Step by Step: Editing a 65-Residue Minibinder Against a Barstar Family Protein

The target was a barstar family protein from unclassified Streptomyces. Everything said here about structure and binding was calculated from models; none of it was measured at the bench.

Target sequence: MVDRLPVDEVAPESGLLYVARLDGRRMGDRDGVFARFQEELRLPDYFGWNWDALIDCLRDLRWLGAERCLLVVEHAEALLADHPGERAELLETLERLSAGSAGGAGRGRVPLRVVLLAD
Starting binder sequence: PEEENAKELQKLLREFIKRLFRQSEGGKAKKFDYKRVEKQLQALEKALKKKKNNDFKIFGAPPKD

1. The first step made three edits together: F21L in the binder's first helix, Y34F at the start of its second helix, and D55K in the loop before its second strand. The trio was predicted to stabilize the complex, and it was carried forward. Leu21 kept the old contact with target Arg21 and added Val19. Tyr34 had rested on target Glu13, Ser14, Gly15 and Arg68; Phe34 also reached Leu16, Leu17 and Glu67, and its backbone now hydrogen-bonded to the backbone of Glu13. At position 55 the backbone hydrogen bond to Ala118 survived, while the new lysine side chain hydrogen-bonded to the backbone of target Asp119. Swapping a negative charge for a positive one beside an aspartate probably helped, but the edits came together, so none can claim the credit.

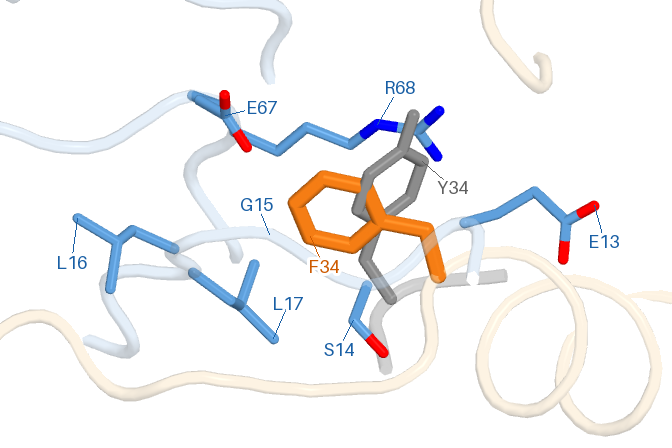
Close-up of Y34F, with the old side chain in gray, the new one in orange and target residues in blue, among them Gly15, Leu16, Leu17 and Arg68. Only one of the repeated predictions is pictured each time, with dashes for its possible hydrogen bonds; the description keeps to bonds found in a majority of the models.

2. Next came a single edit, L20I, in the middle of the first helix. It came out ahead in the prediction and joined the working design. Leu20 had made only glancing contact with target Leu70; Ile20 settled against target Val19. Both side chains are greasy and equal in size, so the gain probably came from shape, with the branch nearer the backbone suiting this spot. There were small shifts elsewhere too: binder Leu13 gained Val115 and binder Leu41 gained Arg113, while Lys55 lost its side-chain packing against Asp119.

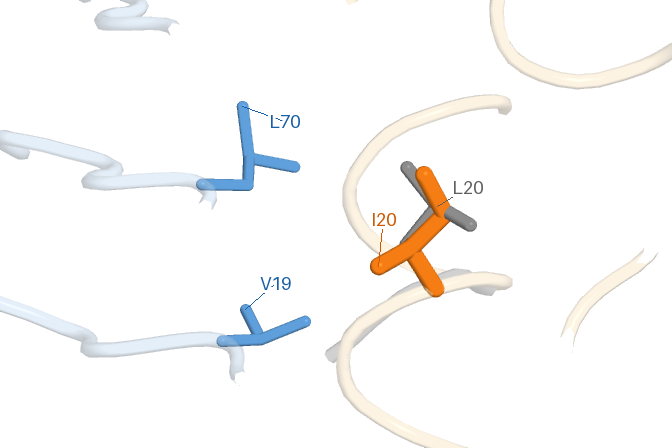
Close-up of L20I, with target residues Val19 and Leu70.

3. The third step was A29E, in the loop leading into the binder's first strand. It was predicted to destabilize the complex severely, so the working design stayed as it was. Ala29 had been a small side chain resting on target Tyr18 and Ala66. With glutamate there, the model gave no placement that could be trusted, so no new contacts can be described. A plausible reading is that a longer, charged side chain was poorly suited to a site where a methyl group had sat against an aromatic ring and another alanine.

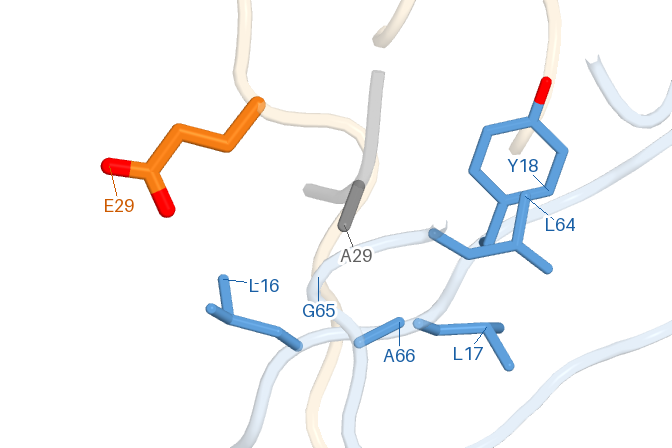
Close-up of A29E, the variant laid onto the earlier design's pose, with target residues including Tyr18 and Ala66.

4. Two edits followed: L41F in the second helix and F56I in the second strand. Together they were predicted to stabilize the complex, and both were kept. Leu41 had touched only target Arg113; Phe41 spread across Leu70, Arg113 and Val115. At position 56, isoleucine held the same contact with target Leu117 that phenylalanine had made. Lys55 regained its contacts with Asp119, though binder Leu13 and Ile17 gave up theirs with Leu117. The larger ring at position 41 probably contributed by covering more of the target's greasy surface, but the pair was not separated.

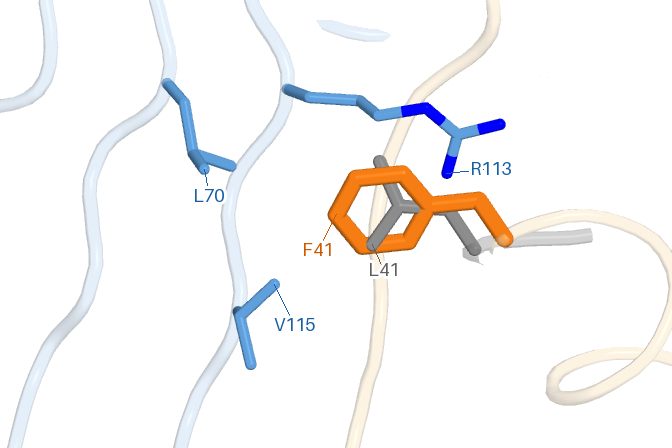
Close-up of L41F, with target residues Leu70, Arg113 and Val115.

5. Position 29 came up again, this time as A29L. The edit came out far behind in the prediction and was dropped. On contacts alone that is surprising: Leu29 still touched Tyr18 and Ala66, and added Leu16 and Gly65. One loss was the hydrogen bond from the backbone of binder Gly27 to target Arg42. Leucine is greasy, so charge cannot be the complaint here; its extra bulk may have been, although the contact list does not prove it.

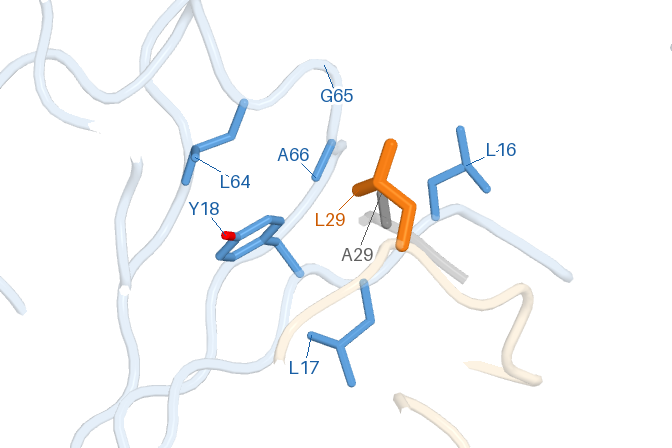
Close-up of A29L, with target residues including Leu16, Tyr18, Gly65 and Ala66.

6. In the second strand, F59L was the only edit of this step. It was predicted to destabilize the complex by a wide margin, and Phe59 stayed. Phe59 had packed against target Leu94, Glu95, Val114 and Leu116, with its backbone paired to that of Val114. Leu59 kept every one of those partners. What changed was the side chain itself: leucine is smaller and has no aromatic ring, so it probably filled the same site less well.

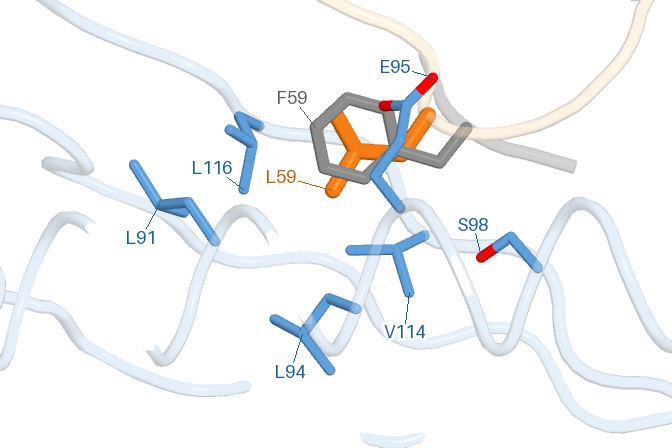
Close-up of F59L, with target residues including Leu94, Glu95, Val114 and Leu116.

7. This step paired F34Y with E45A, both in the second helix. The pair came out behind in the prediction, and the working design was left alone. Phe34 had covered Gly15, Leu16, Leu17, Glu67 and Arg68 and paired its backbone with Glu13; Tyr34 kept only Gly15 and Arg68. Meanwhile Glu45 had formed a salt bridge with target Arg113, and Ala45 had no lasting contact. Adding a polar hydroxyl among greasy neighbours and removing a charge partner could each have hurt. The step does not say which mattered more.

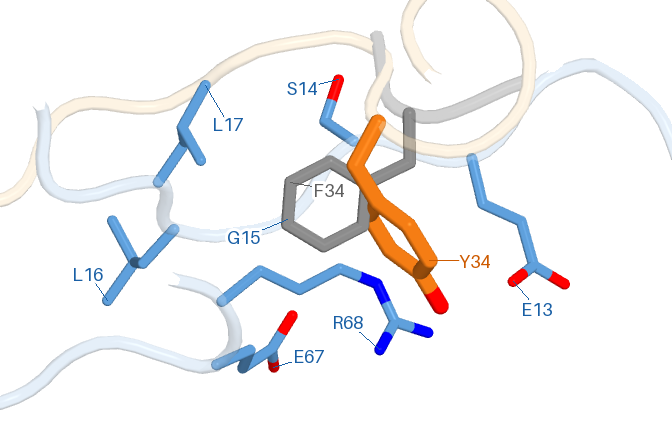
Close-up of F34Y, with target residues including Glu13, Gly15, Leu16, Leu17 and Arg68.

8. The edits here were A29R, in the loop, and F41L, in the second helix. Together they were predicted to destabilize the complex strongly, and neither was kept. Arg29 still touched Tyr18 and Ala66 and gained Gly65, but it placed its positive charge close to that of target Arg42. Leu41 was left merely brushing Arg113, where Phe41 had also covered Leu70 and Val115. Binder Lys28 picked up new contacts with Tyr18, Val19 and Glu40, yet they did not rescue the result. Like charges side by side offer one likely reason, with the lost aromatic surface another.

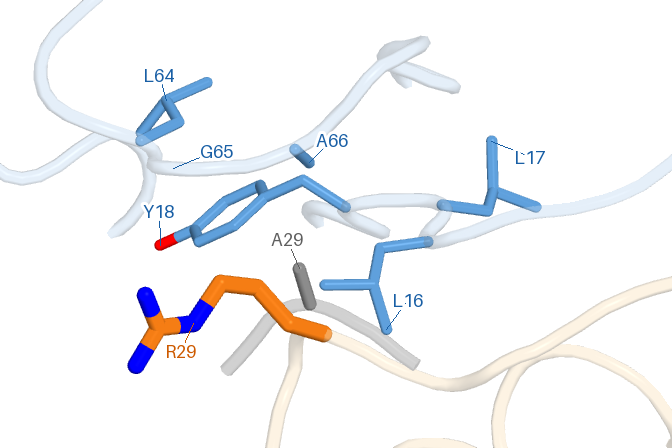
Close-up of A29R, with target residues including Tyr18, Gly65 and Ala66.

9. F41L appeared again, now alongside F32L in the binder's first strand. The combination fell far behind in the prediction and was discarded. Leu32 kept what Phe32 had: a backbone pairing with target Gly15 and packing against Leu17. Leu41 again made only faint contact with Leu70, Arg113 and Val115, and Phe34 lost its backbone bond to Glu13. Two aromatic rings had been traded for smaller side chains, which probably weakened the greasy packing, but the shares of the damage cannot be divided.

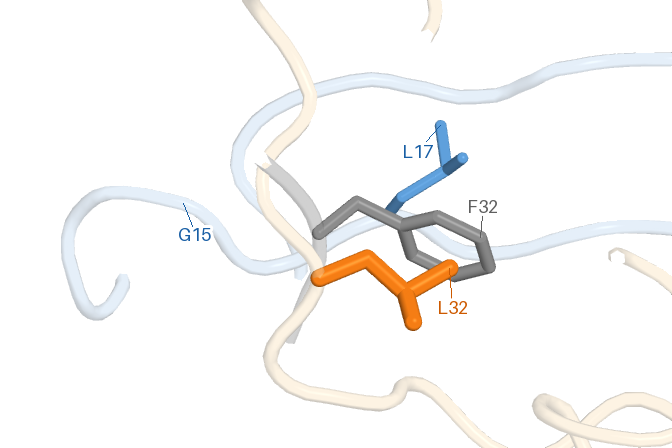
Close-up of F32L, with target residues Gly15 and Leu17.

10. Then came L44F, in the second helix, with D65Q, at the binder's last residue. This pair was predicted to stabilize the complex and entered the working design. Neither position had a steady contact with the target before the step, and neither had one after it. The contacts therefore do not explain the gain. D65Q did remove a negative charge and L44F did add an aromatic ring, but how either helped, or whether both did, remains open.

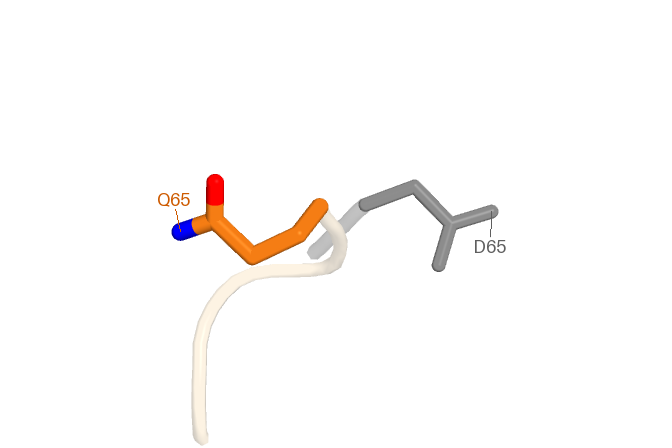
Close-up of D65Q, where no target residue is close enough to be drawn.

11. F32M and K55G were introduced together, one in the first strand and one in the loop before the second. The result was a large predicted destabilization, and the working design was unchanged. Met32 preserved both the backbone pairing with Gly15 and the packing on Leu17. Gly55 held on to its backbone bond with Ala118 but, having no side chain, lost the packing on Ala118 and Asp119 and the hydrogen bond to Asp119's backbone. The missing lysine is a visible loss; the exchange of a ring for a flexible chain at 32 may have added to it.

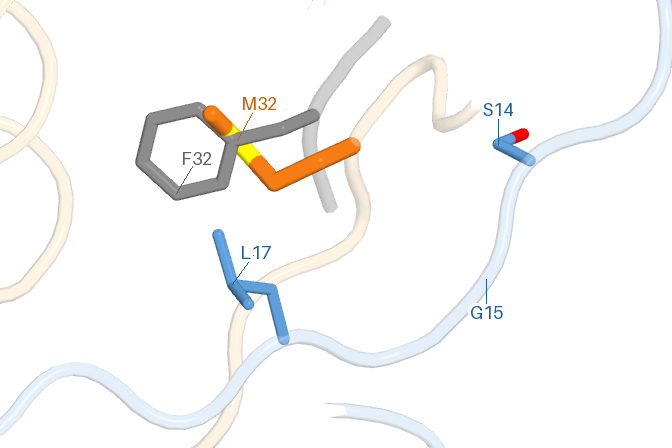
Close-up of F32M, with target residues Ser14, Gly15 and Leu17.

12. Three edits made up this step: S24A in the loop after the first helix, F32L in the first strand, and E38D in the second helix. As a set they came out far behind in the prediction and were not adopted. Ala24 still packed on target Val19, and Leu32 again retained Gly15 and Leu17. Asp38 kept the salt bridge with Arg113 and added one with Arg68. Around them, Ala29 lost Ala66, while Phe34 lost Leu16 and its backbone bond to Glu13. The smaller, non-aromatic residue at 32 is a reasonable suspect, though this step alone cannot convict it.

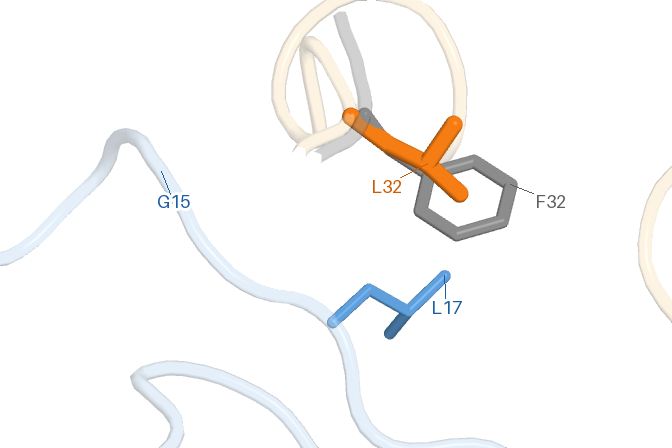
Close-up of F32L from the step that also carried S24A and E38D, with target residues Gly15 and Leu17.

13. A29Y stood alone in this step. It was predicted to destabilize the complex greatly, and alanine remained. Yet Tyr29 looked busy: it packed on Leu16, Tyr18, Arg42, Leu64 and Ala66, and hydrogen-bonded to Arg42 and to the backbone of Leu64. In exchange, Ser24 lost Val19 and the backbone of Lys35 lost its bond to Glu13. A side chain this large probably cost more in fit than its own contacts returned.

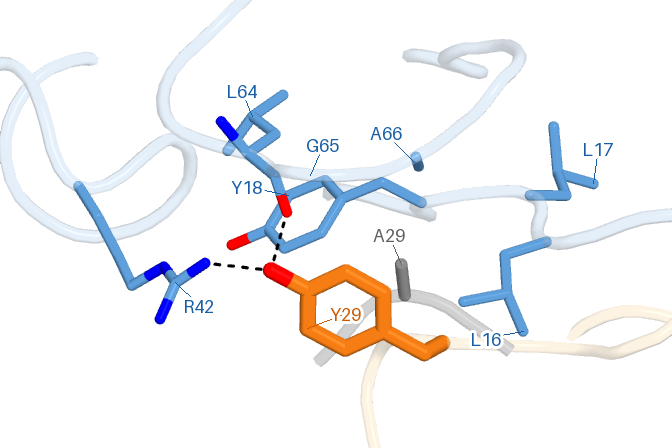
Close-up of A29Y, with target residues including Tyr18, Arg42, Leu64 and Ala66.

14. The same position then went the other way in size, with A29G. This too was predicted to destabilize the complex by a large margin, and it was set aside. Gly29 gave up Tyr18 and Ala66 for a faint touch on Leu16 and Leu17. The backbone bonds from Phe34 and Lys35 to Glu13 disappeared, as did the one from Gly60 to Arg113. Glycine lacks alanine's methyl group and makes a loop more flexible, so lost packing and a looser chain are both plausible causes.

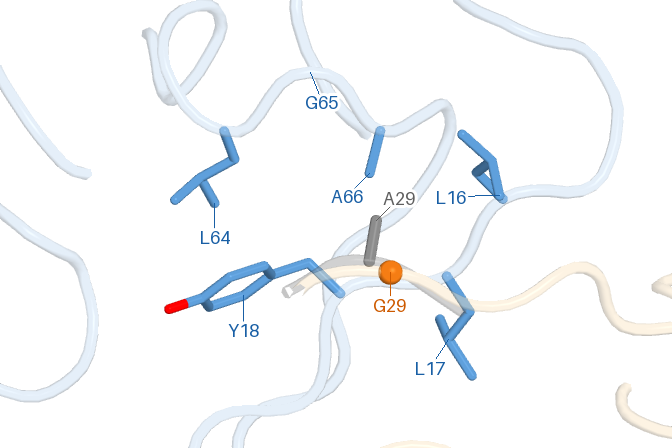
Close-up of A29G, with target residues including Leu16, Leu17, Tyr18 and Ala66.

15. E38D returned, this time by itself. The prediction showed practically no difference, and the working design kept Glu38. Asp38 held the salt bridge with Arg113 and gained one with Arg68, while Glu45 lost its own bridge to Arg113. Both residues carry the same negative charge, which probably explains why the exchange was tolerated.

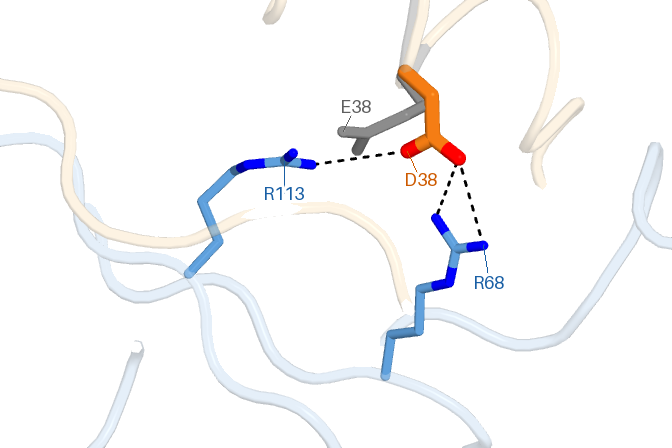
Close-up of E38D, with target residues Arg68 and Arg113.

16. This step joined A29V to K55R. The pair was predicted to destabilize the complex heavily, and it went no further. Val29 kept Tyr18 and Ala66 and added Leu16. Arg55 kept the backbone pairing with Ala118 but lost the side-chain contacts with Ala118 and Asp119. Since arginine is positive like lysine, charge alone does not account for the loss at 55; the added bulk at 29 may have weighed on the result as well.

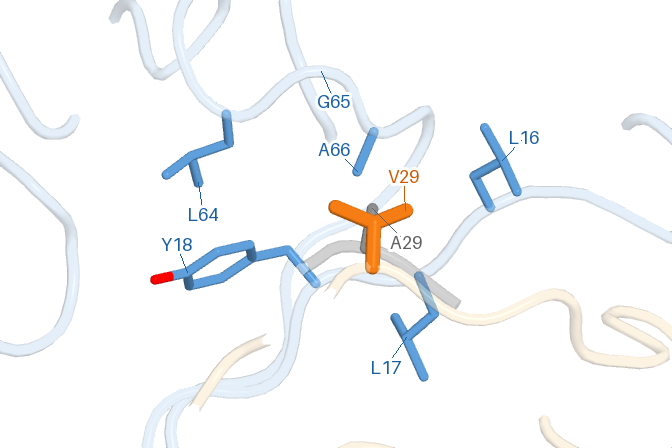
Close-up of A29V, with target residues including Leu16, Tyr18 and Ala66.

17. K18R changed one residue in the first helix. It left the predicted binding essentially level, and Lys18 was retained. Neither the lysine nor the arginine had a steady contact with the target, and both are positively charged, so a flat outcome is what one would expect.

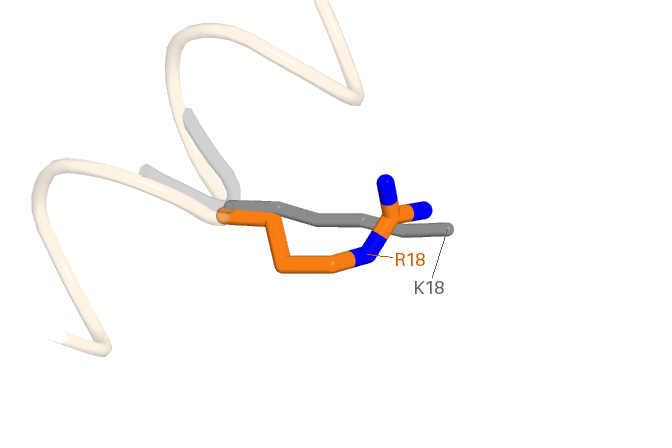
Close-up of K18R, where no target residue is close enough to be drawn.

18. The last step combined K30E, in the first strand, with K55M, in the loop. Together they came out behind in the prediction and were not kept. Glu30 preserved the backbone pairing with target Leu17. Met55 kept its backbone bond to Ala118 and some packing on Asp119, but lost the lysine's hydrogen bond to Asp119's backbone. Methionine has no charge to offer beside that aspartate, a likely part of the cost, though the charge reversal at 30 may have contributed.

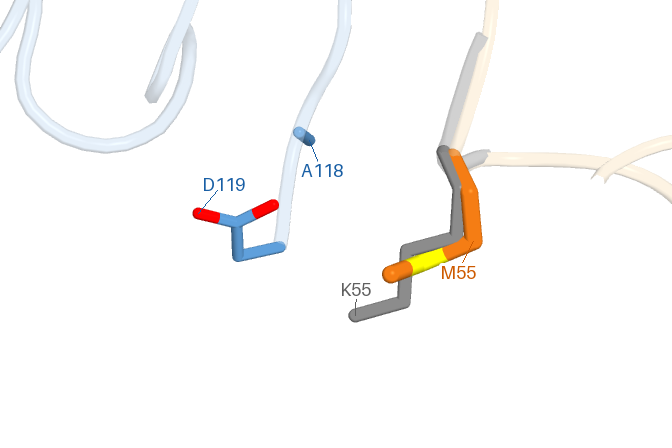
Close-up of K55M, with target residues Ala118 and Asp119.

The best design overall was therefore the one reached at step 10. It combined F21L, Y34F, D55K, L20I, L41F, F56I, L44F and D65Q, and was predicted to bind far more strongly than the start.

Final binder sequence: PEEENAKELQKLLREFIKRILRQSEGGKAKKFDFKRVEKQFQAFEKALKKKKNNKIKIFGAPPKQ

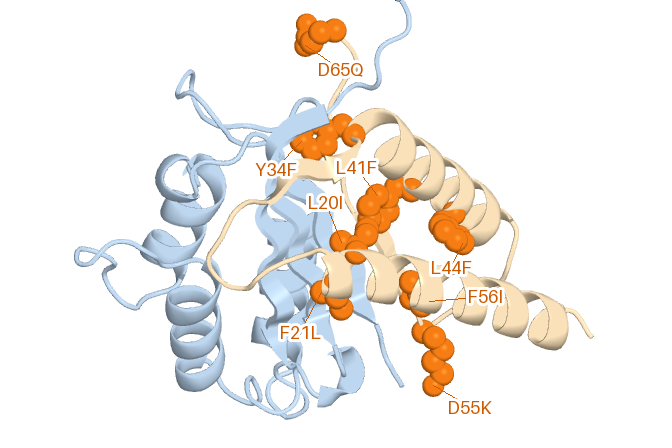
The whole final complex, target in pale blue and binder in pale orange, with the side chains that differ from the start as orange spheres.

So what does this target want from a binder? The predictions favored an alanine at position 29, against target Tyr18 and Ala66. Glycine, leucine, tyrosine and glutamate each failed badly there on their own, and valine and arginine failed in company. More contacts did not mean better predicted binding.

They also favored aromatic rings at key greasy sites. Phe59, against Leu94, Val114 and Leu116, has the clearest case, because its swap to leucine was tested alone. Phe32, Phe34 and Phe41 point the same way, but their edits always came with others. At position 20, isoleucine was preferred to leucine beside Val19.

Charge matters at the edges. An acid at position 38 suits target Arg113, and glutamate or aspartate served about equally. Lysine at 55 looks well matched to the Asp119 end of the target, though every test there was mixed with other edits. What the predictions advise against is bulk or charge at 29, trimming Phe59, and, more tentatively, replacing the other rings or Lys55.